# A nanobody interface on a Streptomyces DUF6415 protein

## The starting design and its pose

The starting design was a nanobody of 122 residues, modelled against a DUF6415 family natural product biosynthesis protein from Streptomyces. All structures and changes in binding described here were computed, and none was confirmed by measurement.

Target sequence: MVTVTGSATTHPALAGYVCNDTATVRRALAGLRRSLAAEAVTDQVYSDLNAVLDWHADPTSDQILLITERLRATTVLLIGVVPRLVHPYPTEAMLRLLDVSARHPQPDETLGHVRRLALAVLSVLDLLGDAAP

Starting nanobody sequence: QVQLVESGGGLVQAGASLRLSCAASGSSSGVVVWGTGWYRQAPGKQRELVAAIRTPGGIKNYADSVKGRFTISRDRAKNMVYLQMNSLKPEDTAVYYCNFKTYLDIGRVDSWGQGTQVTVSS

Folding the sequences together gives this model.
Amino acid sequence: MVTVTGSATTHPALAGYVCNDTATVRRALAGLRRSLAAEAVTDQVYSDLNAVLDWHADPTSDQILLITERLRATTVLLIGVVPRLVHPYPTEAMLRLLDVSARHPQPDETLGHVRRLALAVLSVLDLLGDAAP
Amino acid sequence: QVQLVESGGGLVQAGASLRLSCAASGSSSGVVVWGTGWYRQAPGKQRELVAAIRTPGGIKNYADSVKGRFTISRDRAKNMVYLQMNSLKPEDTAVYYCNFKTYLDIGRVDSWGQGTQVTVSS
């Protein structure tokens, strides 16, 4: 599959198979949007969100630290993909996410912090709609 | 607090279909939906899970008794949850309740609707 980078044009091979069928073009664009979102939103992200937000979750201190760092990395990837997938740009949601991601909690606040970070990530994922895998 | 209103219940014959709807309203500022689902309670029985969606990944769970017949779906833009019920059986007769599991900040809030009656005649 050809990944669209920096260009909105259809790959030439796809153009040959698309006989100006609007439904086929829409399906191809939806697939490309999902592929772009997948650069930031992986199975690991969903696993991490469940590990800290599931109502029966009891993550260990080591899990909290690891998930925090992975969600910070996810935040960086979302900076890159959200402007291309969400219109209008979700300024308030992204600012909240960046603010939480940049915070360094006291040792007794790490569970609360990772949960706030996870919720901020989840709020942005919700805005991706059908593009999110 | 999220307010939930169910609709779409009624009296139908066995084999028929119904679609239940759940509208979520009220203050949504700072509220994040973790999961949503449908539960049911027949007379003299405990409330049981019918179907649920967890927001991360959209993972759906169904009770064994309804698999293949019922489909849960969510319209995130309209803040709606649906239960499509096909091939209804008298055993499906119950009050159906919508449930939202939400976070307000990191506080967990479990919200329930008032219920909608589904009656399936033989």
């Amino acid at each position: 599959m050809v990944t669209v980078t920096g260009s909105a044009t259809t790959h030439p091979a796809l153009a040959g198979y698309v006989c100006n069928d609007t439904a086929t073009v829409r399906r191809a664009l939806a697939g490309l949007r999902r592929s772009l979102a997948a650069e930031a939103v992986t199975d690991q992200v969903y696993s991490d969100l469940n590990a800290v937000l599931d109502w029966h979750a009891d993550p260990t201190s080591d899990q909290i630290l690891l998930i925090t760092e992975r969600l910070r990395a996810t935040t960086v990837l979302l900076i890159g993909v959200v402007p291309r997938l969400v219109h209008p740009y979700p300024t308030e949601a992204m600012l909240r996410l960046l603010d939480v991601s940049a915070r360094h909690p006291q040792p007794d606040e790490t569970l609360g912090h990772v949960r706030r970070l996870a919720l901020a990530v989840l709020s942005v994922l919700d805005l991706l709609g059908d593009a999110a895998p | 607090q999220v307010q939930l209103v169910e609709s779409g219940g009624g009296l139908v014959q066995a084999g028929a279909s119904l679609r239940l709807s759940c509208a979520a309203s009220g203050s949504s500022s700072g509220v994040v939906v973790w999961g949503t689902g449908w539960y049911r309670q027949a007379p003299g029985k405990q409330r049981e899970l019918v179907a649920a969606i967890r927001t991360p990944g959209g993972i759906k769970n169904y009770a064994d008794s309804v698999k293949g017949r019922f489909t849960i779906s969510r319209d995130r833009a309209k803040n709606m949850v649906y239960l499509q019920m096909n091939s209804l059986k008298p055993e499906d007769t119950a009050v159906y309740y919508c449930n939202f599991k939400t976070y307000l900040d990191i506080g967990r809030v479990d919200s329930w609707g008032q219920g909608t009656q589904v009656t399936v005649s033989s």

Residues are numbered sequentially along each chain, without an antibody numbering scheme. The binder sat across two helical stretches of the target, Y46 to L53 and G112 to D126, and the loop carrying target D54 and W55. In CDR1, V32 lay against target L119 and L122, and W34 covered target L49, N50, L53 and D54. CDR2 placed P56 among hydrophobic side chains and paired its R54 with target D54. CDR3 surrounded target W55 with K101, Y103, R108 and D110, while its D105 formed a salt bridge with target R116.

Each edit was made to the binder, and each design was compared with the best one so far, called the working design.

## Contacts around target W55 and L122

The D110Y variant looked, in prediction, like a far worse binder than the starting design. Binder D110 had rested against target W55, and with tyrosine there the complex could not be placed reliably. The ring may have been too bulky for a spot already shared with other CDR3 side chains.

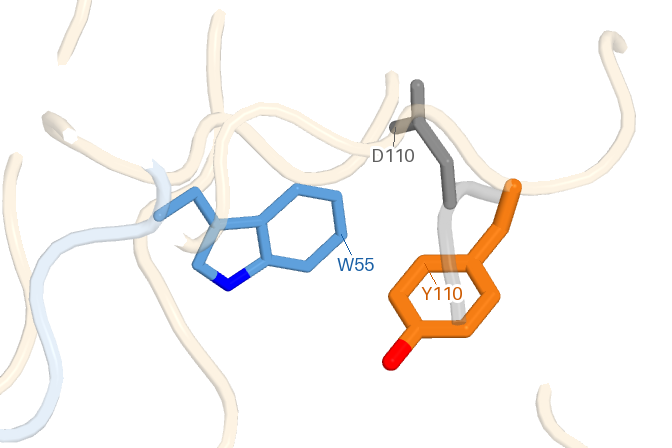
D110Y laid onto the earlier pose beside target W55, with the old side chain in gray, the new one in orange and the target in blue. In every panel, a dashed line is a polar contact in that particular model; the discussion ignores those that don't recur across predictions.

P56F/Y103F was predicted to weaken the interaction. Binder F56 kept the proline's contacts with target Y46, L49 and L122 and added N50. Binder F103 still met target L53, W55 and L119, but without a hydroxyl it lost the hydrogen bond to the L53 backbone. That loss is a plausible cause, although the pair did not separate it from the added bulk at position 56.

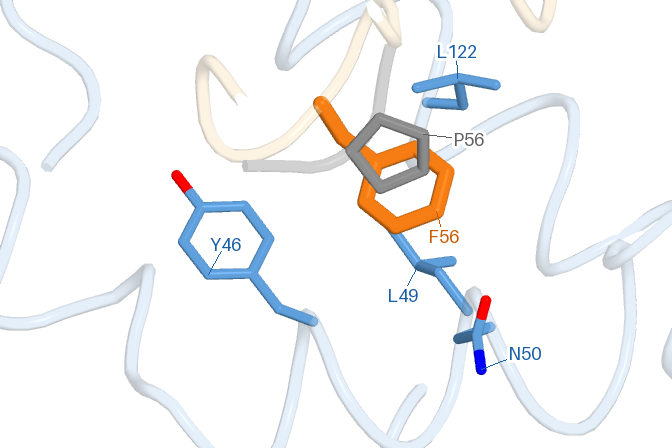
P56F with target Y46, L49, N50 and L122.

V32K/Y103R, modelled against the target, gave a large loss in affinity. No dependable pose emerged. Both original side chains had lain on target leucines, sharing L119, so the edits probably asked a hydrophobic surface to bury positive charges.

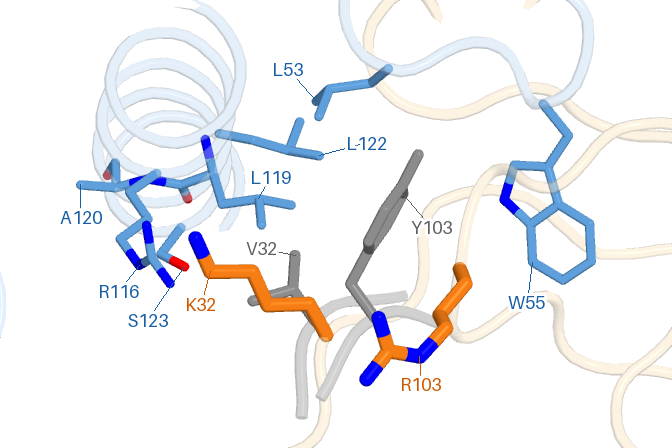
V32K/Y103R laid onto the earlier pose near target L53, W55, L119 and L122.

T102S appeared to be a much poorer binder in the model. Binder T102 had only grazed target W55, yet removing its methyl group left the pose uncertain. The contacts did not explain so large an effect.

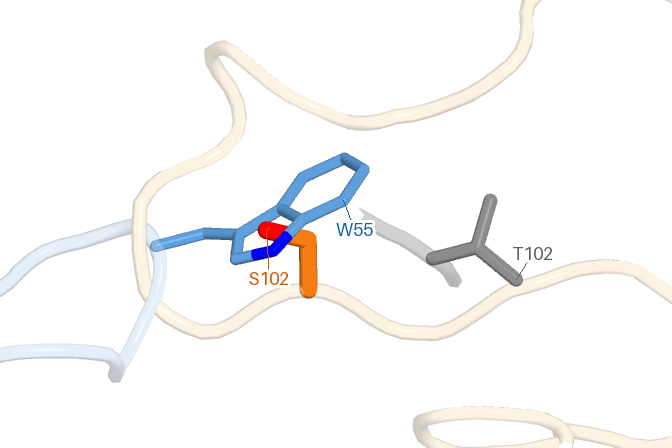
T102S laid onto the earlier pose beside target W55.

## CDR1 and CDR2 against the helices

T55V strengthened the predicted interaction and became the working design. Binder T55 had packed against target L122, whereas the valine only brushed L122 and D126. Framework R76 gained contact with target D126 and lost its hydrogen bond to the backbone of target G129, and binder W34 drew away from target L49. Exchanging a hydroxyl for a methyl may have suited the neighbouring leucine, but the contacts offered no clear reason for the gain.

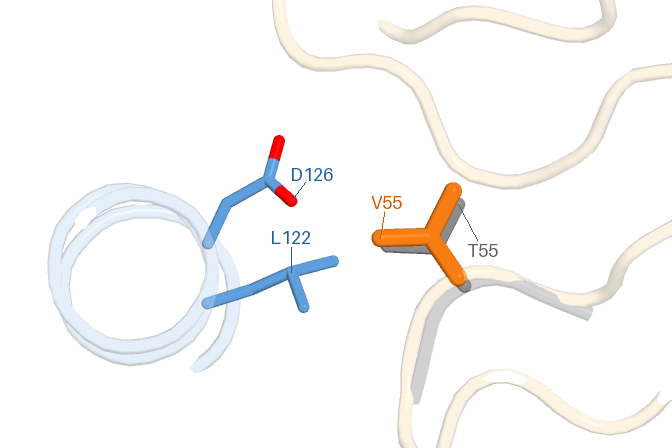
T55V with target L122 and D126.

For P56K/K101W, the calculation gave a large drop in affinity. Binder P56 had been sitting on target L49 and L122, and binder K101 on target W55; the variant had no trustworthy pose. A charge between leucines or an indole crowded against W55 could each have been responsible.

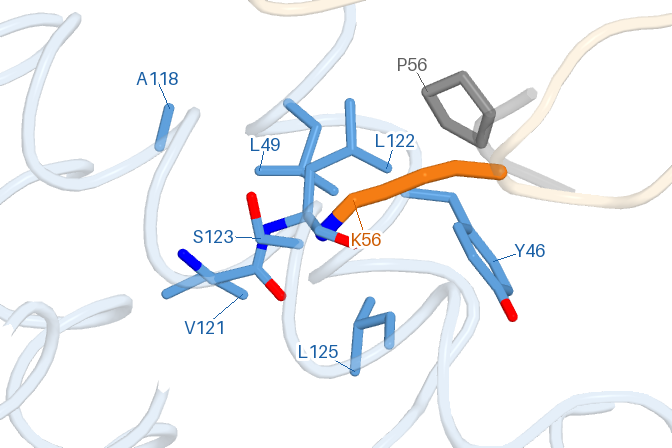
P56K laid onto the earlier pose near target Y46, L49 and L122.

V33L/W34M looked far worse than the working design in predicted binding. Binder position 33 remained at the fringe of target L122. The methionine kept target L53 and D54 but gave up N50, which binder P56 now engaged through packing and a backbone hydrogen bond. Binder R76 lost target D126. A flexible methionine may have supported the interface poorly, though the leucine could equally have disturbed the loop.

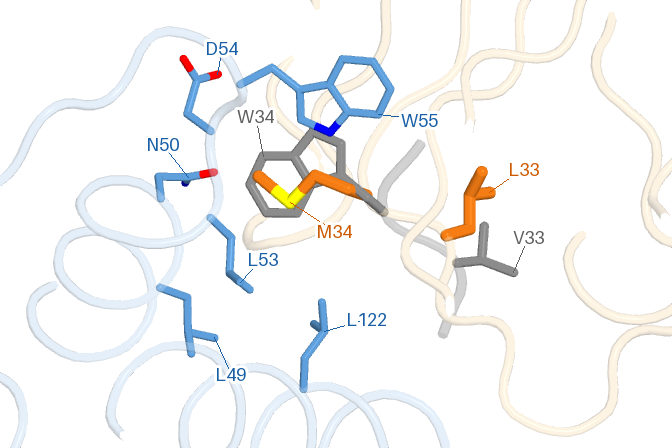
V33L/W34M with target N50, L53, D54 and L122.

W34I was computed to strengthen the interaction and was carried forward alongside T55V. The isoleucine kept target L53, released N50 and D54, and touched W55. In CDR2, binder R54 and P56 gained packing and a backbone hydrogen bond, respectively, with target N50, and V55 settled against target L122. Binder R108 lost a hydrogen bond to the backbone of target D54. The compact side chain may have let CDR2 approach more closely, although the same P56 bond had appeared with V33L/W34M and so was not sufficient for a gain.

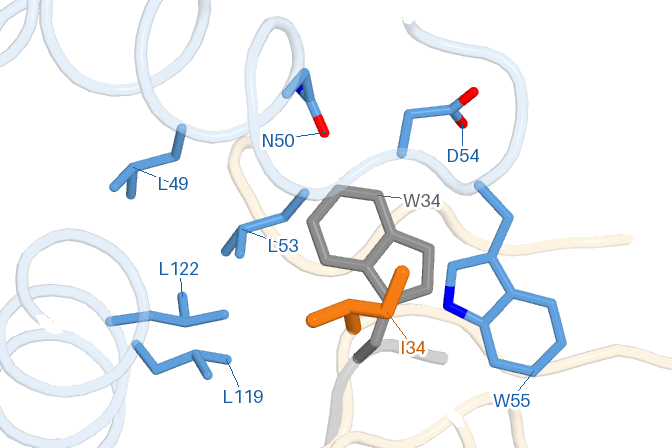
W34I with target L49, N50, L53, D54 and W55.

R54F/V55F brought a large loss in modelled affinity. Binder F54 spread over target L49, N50 and L53 but could not keep the salt bridge to D54, and F55 found no lasting partner. Binder P56 and I59 gained target Y46, and binder Y39 hydrogen-bonded to target H56. Meanwhile, binder V32 left target L122, and P56 lost both L49 and its bond to N50. The rings seem to have shifted the binder off its hydrophobic footing.

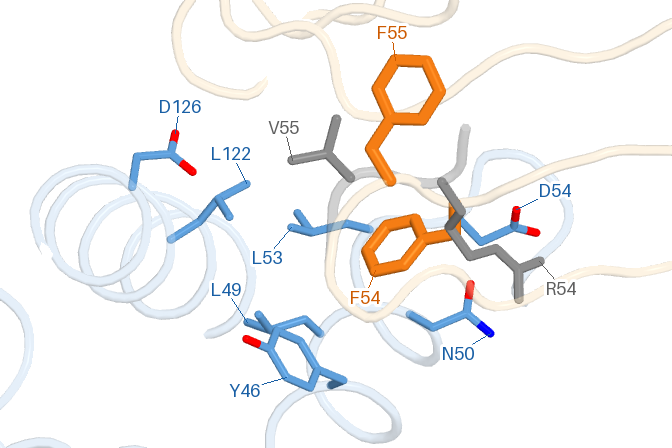
R54F/V55F with target L49, N50, L53, D54 and L122.

R54K/T102S looked like a better binder in prediction, and both edits entered the working design. Binder K54 stayed on target N50 without the salt bridge to D54, and S102 remained marginal to target W55. Binder P56 gained target Y46, while V55 loosened from target L122 and framework R74 lost a salt bridge to target D126. These ion pairs were apparently dispensable. Neither edit could be credited alone, and the earlier result for T102S suggested that its effect depended on the surrounding sequence.

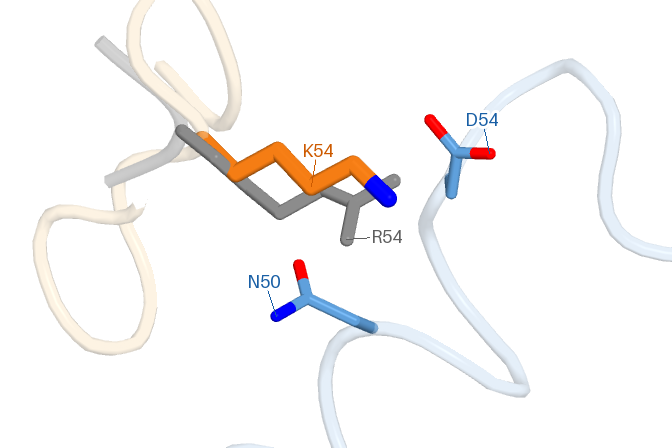
R54K with target N50 and D54.

## CDR3 and the surface around target L53

Y103W/I106S was expected to weaken binding greatly. The tryptophan kept the hydrogen bond to the backbone of target L53 but traded target W55 for R115. The serine made no stable contact where binder I106 had lain along target R115 and R116. Binder I34 gained target D54, but D105 lost its salt bridge to target R116. The hydrophobic stems of the arginines probably favored a nonpolar partner, though the larger ring may also have displaced the loop.

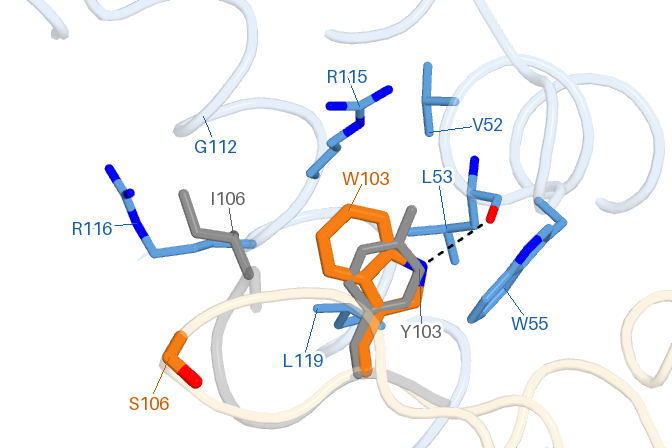
Y103W/I106S with target L53, W55, R115, R116 and L119.

I34L produced a large fall in computed affinity. Leucine met target L53 just as isoleucine had, and the only contact lost was between binder I106 and target R115. Since the two residues are isomers, shape was the likely difference: branching at the beta carbon may have held the binder in a better-fitting conformation.

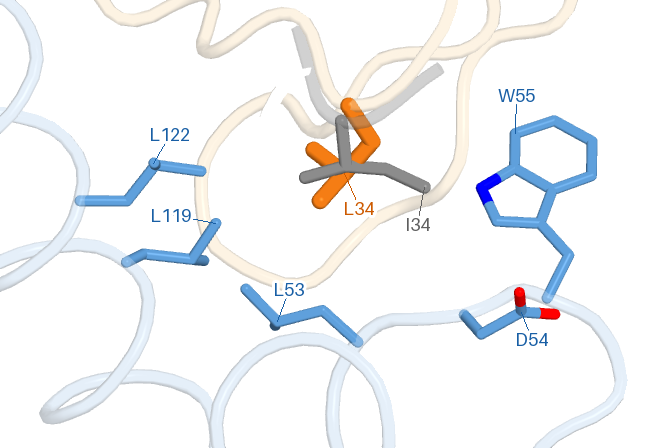
I34L with target L53, D54, W55, L119 and L122.

The V55W/R108K variant was predicted to bind far less well than the working design. Its position on the target was unresolved. Binder V55 had skirted target L122 and D126, and R108 had both packed on target W55 and hydrogen-bonded to its backbone. Excess bulk at position 55 would agree with R54F/V55F, but the loss of the guanidinium group could not be excluded.

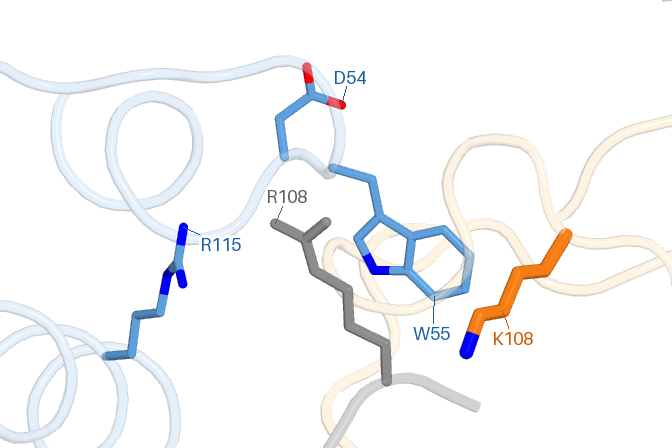
R108K laid onto the earlier pose near target D54, W55 and R115.

V33Y/K101W sharply weakened the modelled interaction. Large aromatics replaced a valine at the edge of target L122 and a lysine lying on target W55, and no convincing pose remained. K101W had fared similarly with P56K, which cast suspicion on it without isolating it.

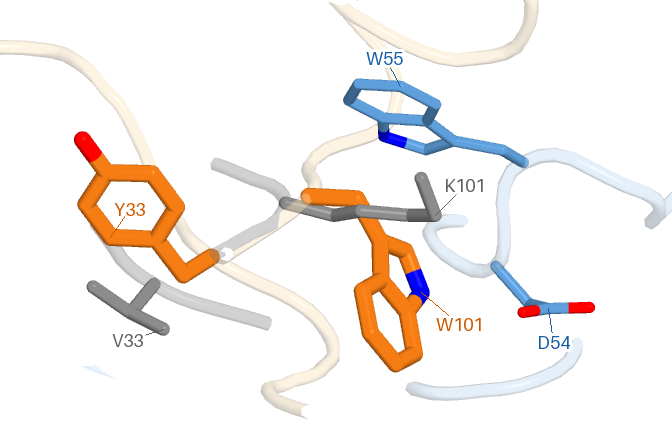
V33Y/K101W laid onto the earlier pose near target D54 and W55.

## Side-chain shape in CDR1 and CDR2

I34V gave essentially no change in predicted affinity, and isoleucine was retained. Valine preserved the contact with target L53 despite being a carbon shorter. Together with I34L, this suggested that beta branching mattered more than reach at binder position 34.

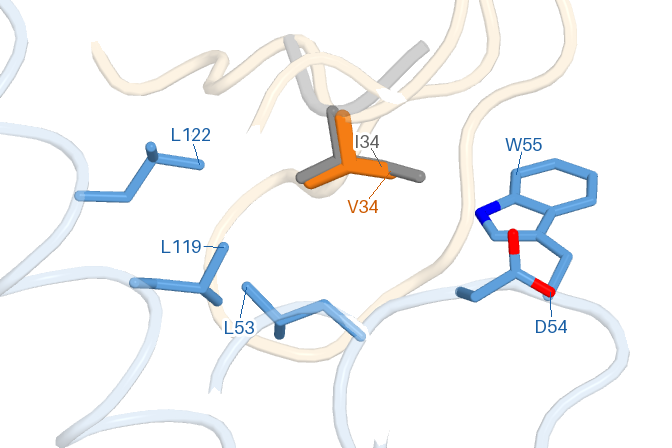
I34V with target L53, D54, W55, L119 and L122.

P56A/R108Q looked neither better nor worse in the model and was not adopted. Binder A56 kept target L49 and the backbone hydrogen bond to N50 but lost the proline's wider packing. Binder Q108 stayed on target W55 without the hydrogen bond, and no longer set a positive charge near target R115. Binder V55 regained target L122 as V32 lost it, and K54 left target N50. Relief of charge repulsion may have offset the lost contacts.

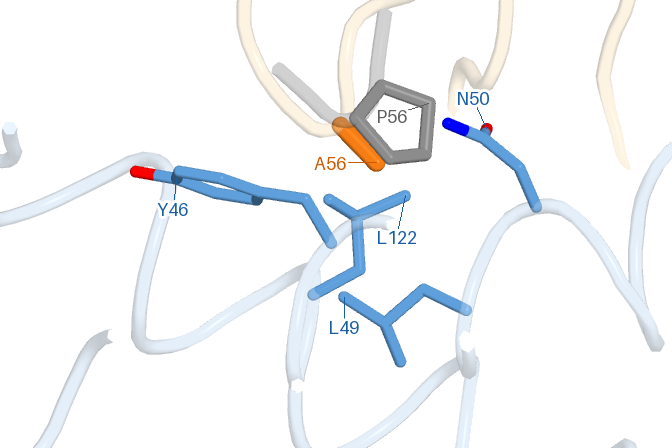
P56A with target Y46, L49, N50 and L122.

G57A was predicted to weaken the interaction severely. The new methyl group pressed on target Y46, which the glycine had scarcely reached. Binder P56 lost Y46 and its hydrogen bond to target N50, and K54 also lost N50. The loop probably needed either the clearance or the backbone freedom of glycine.

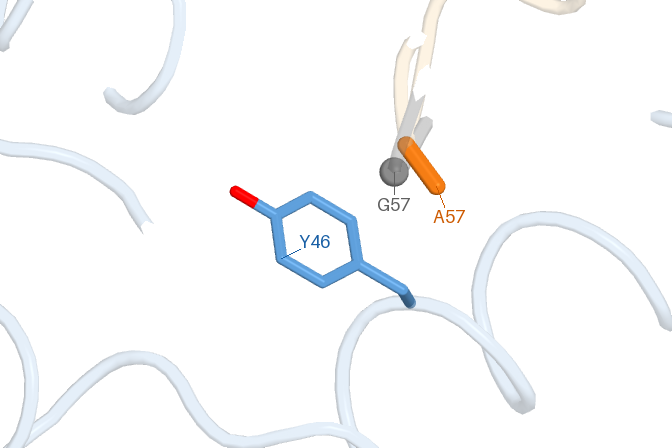
G57A beside target Y46.

## The resulting interface

The best design was W34I/R54K/T55V/T102S. It was predicted to bind far better than the starting design, and its interface was modelled with confidence.

Final nanobody sequence: QVQLVESGGGLVQAGASLRLSCAASGSSSGVVVIGTGWYRQAPGKQRELVAAIKVPGGIKNYADSVKGRFTISRDRAKNMVYLQMNSLKPEDTAVYYCNFKSYLDIGRVDSWGQGTQVTVSS

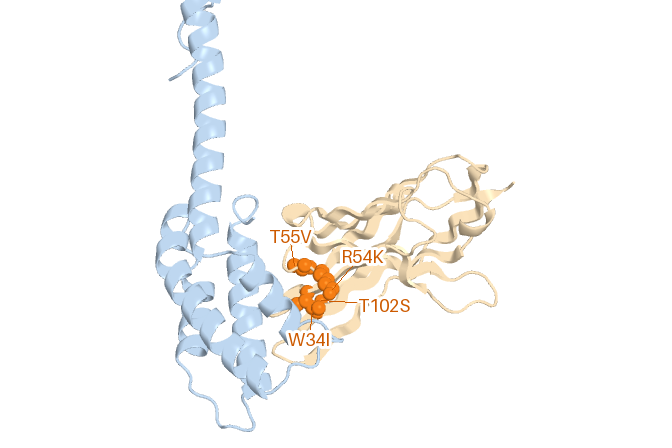
The whole final complex, with the target in pale blue, the binder in pale orange and the side chains that differ from the start as orange spheres.

## What the target wants from a binder

The predictions favored compact nonpolar side chains over the target's leucines: binder V32 on L119 and L122, and a beta-branched isoleucine or valine at position 34 on L53. In CDR2 they favored valine at 55 and glycine at 57, flanking a small residue at 56 whose backbone bonded to target N50. Proline there also covered target Y46, L49 and L122. Lysine served at binder position 54 without a salt bridge, in a design that also carried S102.

In CDR3, the favored arrangement had Y103 packing on target L53, W55 and L119 and hydrogen-bonding to the L53 backbone. Binder K101, R108 and D110 enclosed target W55, although glutamine at 108 was tolerated alongside P56A. Binder I106 lay along target R115 and R116, D105 paired with R116, and framework R76 bonded to the backbone of target G129.

The predictions argued most directly against leucine at binder position 34, alanine at 57 and tyrosine at 110, and against T102S alone in the starting sequence. Less certainly, because the edits came in pairs, they disfavored charges at 32, 56 or 103, serine at 106, and larger aromatic side chains at 33, 54, 55, 56, 101 or 103.